# Reshaping a nanobody against a Haloplanus universal stress protein

The starting nanobody lies along a helix of a Haloplanus universal stress protein, with aromatic rings against the helix and arginines beside its acidic residues. All structures and binding changes here are computed predictions, not observations.

Target: MVQRMLVTALVPAAETDEAVSAARCTFDRLVGFGTREPVFESYAMFDHETVSRDRWGDWPPATRVRTEPGASLLERQWAETLTAFLDRLEQLCDALRAHSSLDLMGDAGDVRRVCAELGATEGPTIYVYDQYGLGIRHRNRLDAVLGQDEQVWIVPAEVRY

Starting nanobody: QVQLQESGGGLEQAGDSLRLSCAASGLTSSNRVAGWFRQAPGKEREFVAYIRFRFDFTYYTNSVKGRFTISRDNAKNTVYLQMNSLKPEDTAVYYCARGRYGVNFYPEDEYDYWGQGTQVTVSS

Numbering is sequential along each chain, and contacts name the binder's residue first.

## Mutant 1

Are G102E, V103A, Y106F and D109G likely to strengthen binding? In CDR3, G102 and V103 graze the helix, Y106 lies against target W56, R76 and E80, and D109 pairs with R55.

No, they probably weaken it greatly. No reliable pose emerges to show why.

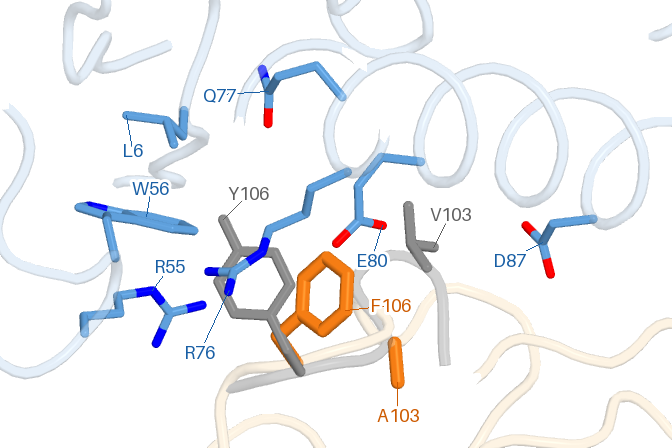
Y106F and V103A overlaid on the earlier pose near target W56, R76 and E80, with old side chains gray, new ones orange and target residues blue. Throughout, dashed lines are the polar contacts of just the one model drawn; the text counts only contacts that most of the models share.

## Mutant 2

Do R32K, R54A and Y106F cost any binding? Both arginines form salt bridges with target D94, R32 also with E90, while Y106 touches W56, R76 and E80.

Yes, the predicted loss is large. The pose is uncertain, but removing R54's charge beside an acidic patch may contribute.

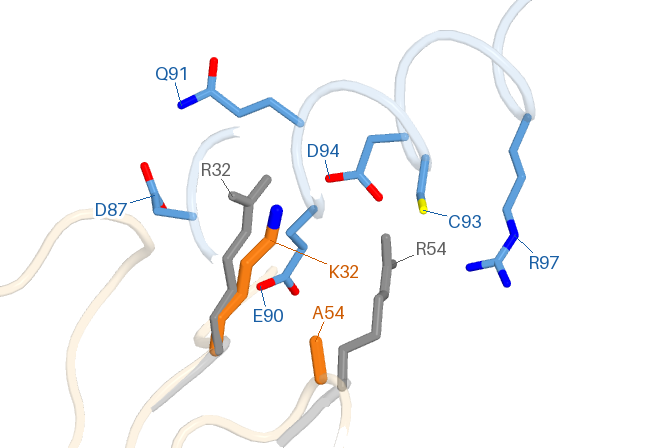
R54A and R32K overlaid on the earlier pose near target E90 and D94.

## Mutant 3

Would a mutant with R32S, Y59N and F105I bind better or worse? R32 pairs with target E90 and D94, while Y59 and F105 cover R76 and A79.

Far worse, by prediction, with no dependable pose. Losing a charge and both rings may leave too little grip.

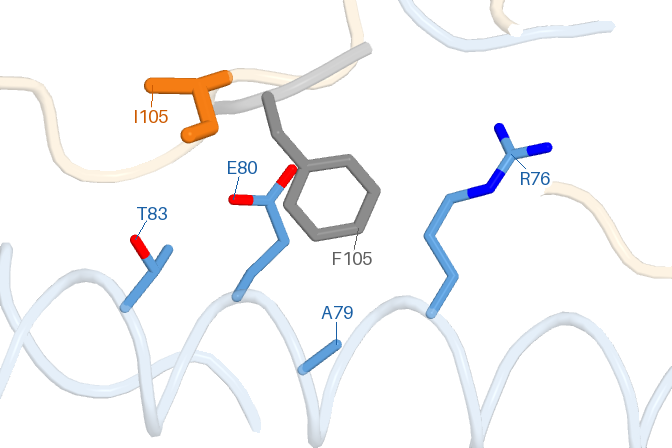
F105I overlaid on the earlier pose near target R76, A79, E80 and T83.

## Mutant 4

Are R32K, Y101R and N104G harmful or helpful? R32 bridges to target E90 and D94, Y101 brushes D87, and N104 touches E80 and hydrogen-bonds to Y127.

Helpful, as modelled, and this becomes the running best. K32 keeps the bridges, R101 and G104 make only light contact, and V103 gains backbone hydrogen bonds to target T83 and A84. Glycine may let CDR3 settle, though its effect is not isolated.

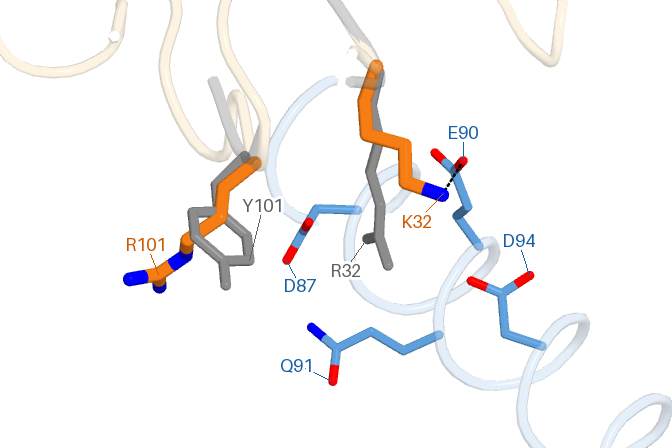
R32K and Y101R near target D87, E90 and D94.

## Mutant 5

Are K32H, F55Y and D109G likely to tighten binding? K32 pairs with target E90 and D94, F55 covers L86, L89 and E90, and D109 pairs with R55.

No, they probably weaken it. Y55 keeps its packing and H32 hydrogen-bonds to target E90, but H32 and G109 form no salt bridges, a plausible cause.

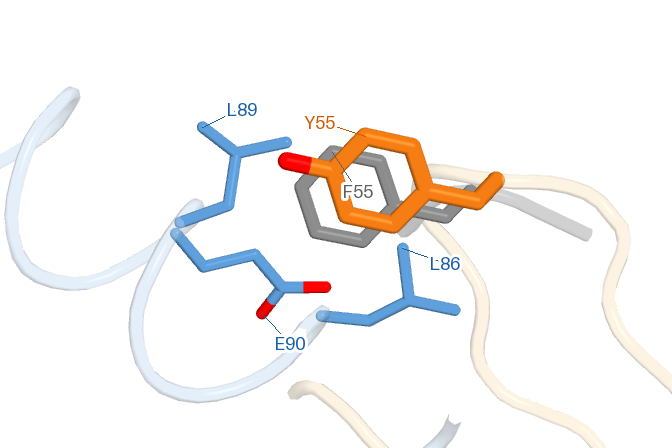
F55Y beside target L86, L89 and E90.

## Mutant 6

Do N31I, F53L, P107L and E110K cost anything? In the running best, only P107 among these steadily touches the target, at R55 and W56.

No, predicted binding improves, and all are carried forward. L107 rests on target R55, K110 sits near that like charge, and R52 regains bonds to T83 and D87. The benefit may be indirect.

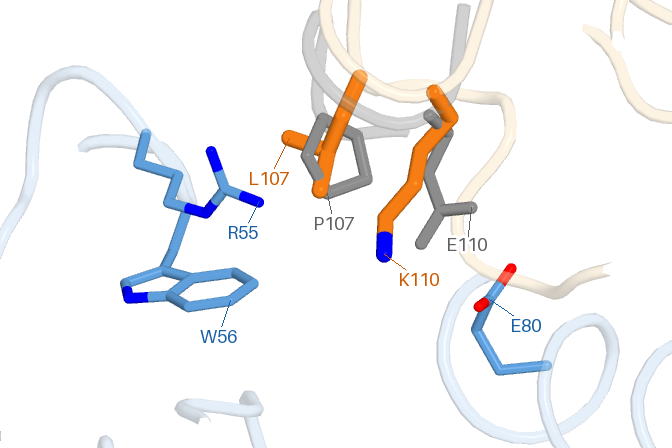
P107L and E110K near target R55 and W56.

## Mutant 7

With R54N, Y59W, Y106E and L107P, does the nanobody hold its target more or less tightly than the running best does? R54 bridges to target E90 and D94, both tyrosines lean on R76, and L107 meets R55.

Far less tightly, as computed. W59 keeps its packing and E106 pairs with target R76, but N54 loses the salt bridges and P107 loses contact. Shedding positive charge probably suits this acidic helix poorly.

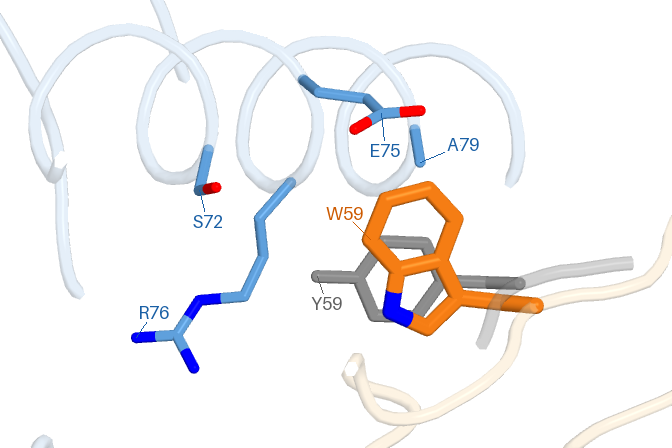
Y59W beside target E75, R76 and A79.

## Mutant 8

Do Y59D and G102Y harm or help the complex? Y59 covers target E75, R76 and A79, and G102's backbone hydrogen-bonds to D87.

They are predicted to harm it greatly, leaving no trustworthy pose. Aspartate may repel target E75, and tyrosine may not fit where glycine does.

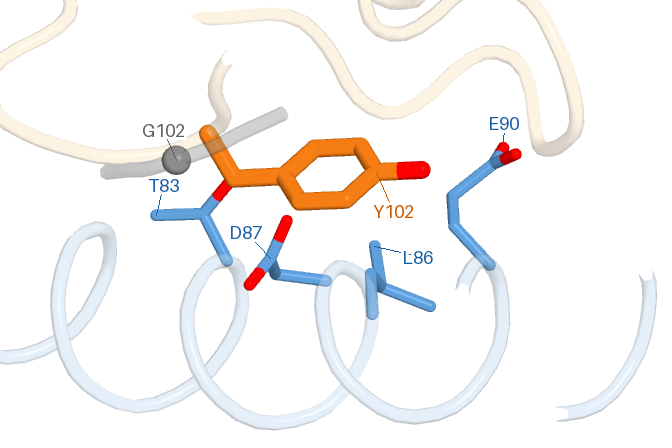
G102Y overlaid on the earlier pose near target T83 and D87.

## Mutant 9

Are R52K and F57Y likely to strengthen binding? In CDR2, R52 bonds to target T83 and D87, while F57 spans A79, L82, T83 and L86.

No, they are probably neutral, and the running best stands. K52 retains only target L86, Y57 keeps most of the packing, and Y50 gains a hydrogen bond to T83, perhaps compensating.

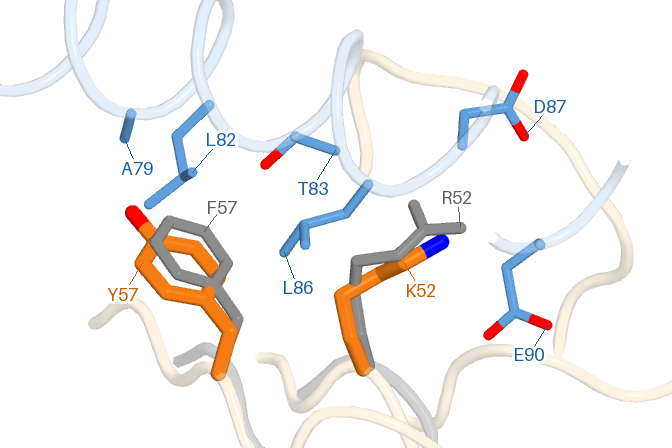
F57Y and R52K near target L82, T83, L86 and D87.

## Mutant 10

Is there a cost to F55L, R101K and G104N? F55 covers target L86, L89 and E90, R101 pairs with D87, and G104's backbone bonds to E80.

Yes, predicted binding falls sharply. L55 misses target L89 and K101 loses the salt bridge, which may outweigh N104's added hydrogen bond to E80.

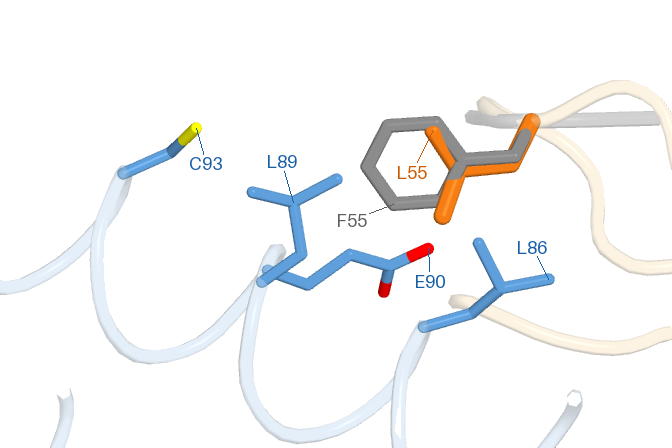
F55L near target L86, L89 and E90.

## Mutant 11

If I order F55Y, F57I and G104S together, should I expect better or worse binding? Both rings touch target L86, and G104's backbone bonds to E80.

Expect worse. S104 adds a hydrogen bond to target E80, but Y55 loses L89 and I57 holds only L82. Thinner hydrophobic coverage is a likely reason.

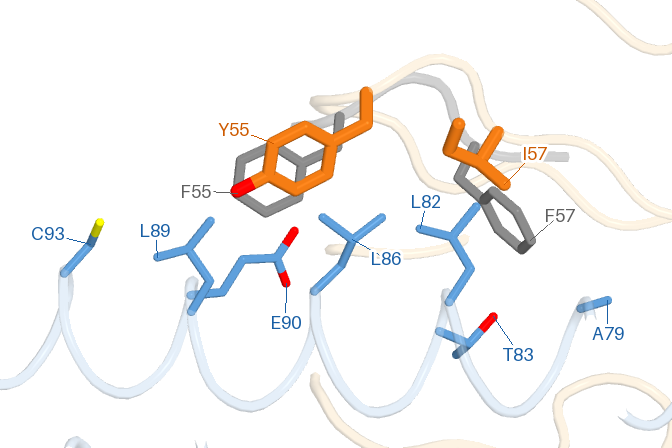
F55Y and F57I near target L82, L86 and L89.

## Mutant 12

Are R54H and Y106I harmful or helpful? R54 pairs with target E90 and D94, and Y106 lies against R76 and E80.

Very harmful, as modelled. H54 trades its salt bridges for a hydrogen bond to target E90, while I106 keeps the same neighbours. The lost charge, the lost tyrosine ring or both may matter.

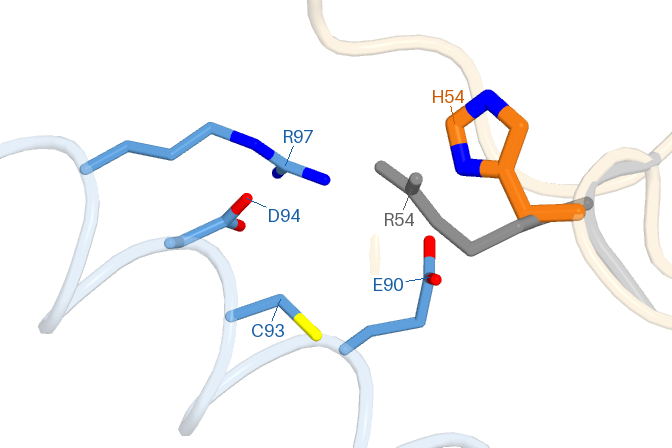
R54H near target E90, D94 and R97.

## Mutant 13

Are R100H and E108A likely to improve binding? Neither CDR3 residue steadily touches the target.

Yes, likely, and this becomes the running best. The new residues also make no steady contact. Y50 and R52 gain hydrogen bonds to target T83, while R54 loses its bridge to D94 and R101 its bridge to D87, so the contacts offer no clear explanation.

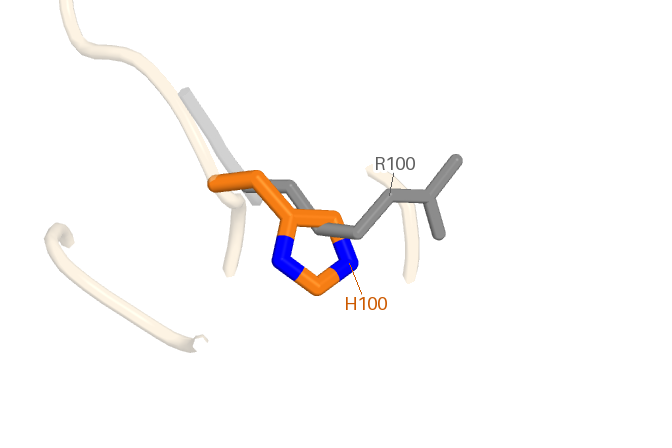
R100H, with no target residue close enough to draw.

## Mutant 14

Do R52Q, G102E, F105Y and D109E cost any binding? R52 and G102 bond to target D87, F105 spans R76, A79, E80 and T83, and D109 pairs with R55.

Yes, the computed cost is large. E102 pairs with target R88 and E109 keeps R55, but Q52 nearly loses contact and Y105 holds only T83, probably loosening the interface's centre.

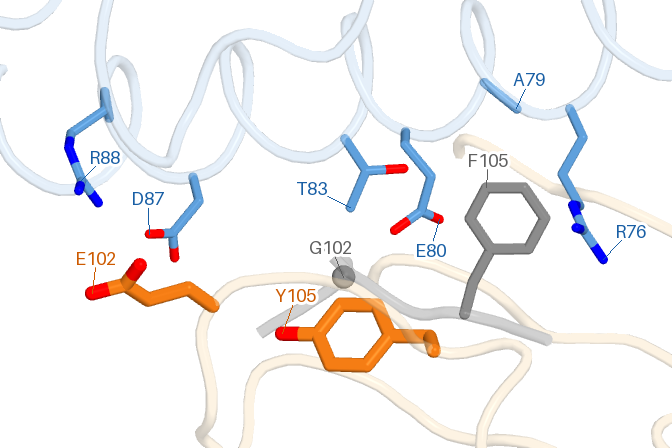
F105Y and G102E near target E80, T83, D87 and R88.

## Mutant 15

Would a mutant carrying R52P, R101K, G102A and L107S bind more or less strongly than the running best? R52 bonds to target T83 and D87, R101 brushes D87, G102 bonds to it, and L107 meets R55.

Predicted binding is far weaker. P52, K101 and S107 lack steady contacts, and A102 only grazes target T83. Proline may distort CDR2, and alanine may crowd CDR3.

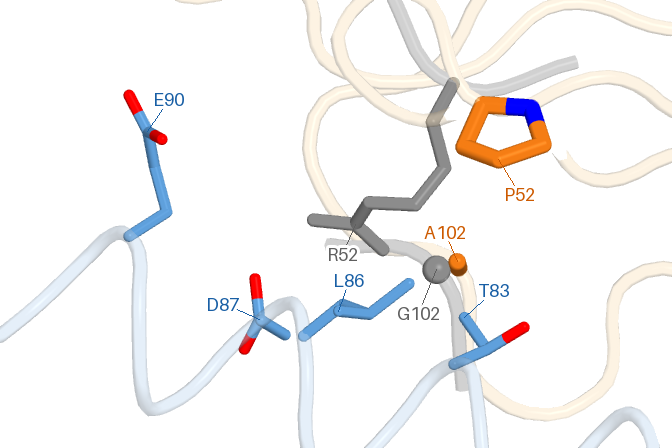
R52P and G102A near target T83, L86 and D87.

## What does this target want?

The overall best is mutant 13, predicted to bind far better than the start. It carries N31I, R32K, F53L, R100H, Y101R, N104G, P107L, E108A and E110K.

Final nanobody: QVQLQESGGGLEQAGDSLRLSCAASGLTSSIKVAGWFRQAPGKEREFVAYIRLRFDFTYYTNSVKGRFTISRDNAKNTVYLQMNSLKPEDTAVYYCARGHRGVGFYLADKYDYWGQGTQVTVSS

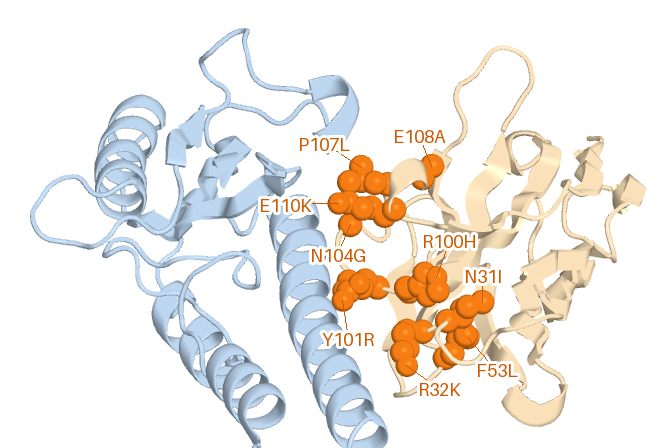
The final complex, with the target pale blue, the binder pale orange and changed side chains as orange spheres.

The predictions favor positive charges at binder positions 32 and 54, facing the target's E90 and D94 patch. They favor aromatic rings at binder positions 55 and 57 over target L82, L86 and L89, and at 59, 105 and 106 around target R76. Binder position 52 appears to accept arginine or lysine, while glycines at 102 and 104 offer backbone hydrogen bonds to target D87 and E80.

They disfavor removing those charges, replacing those rings with nonaromatic side chains, enlarging G102, or losing D109's bridge to target R55. Every mutant combines mutations, so each single-position preference remains an inference.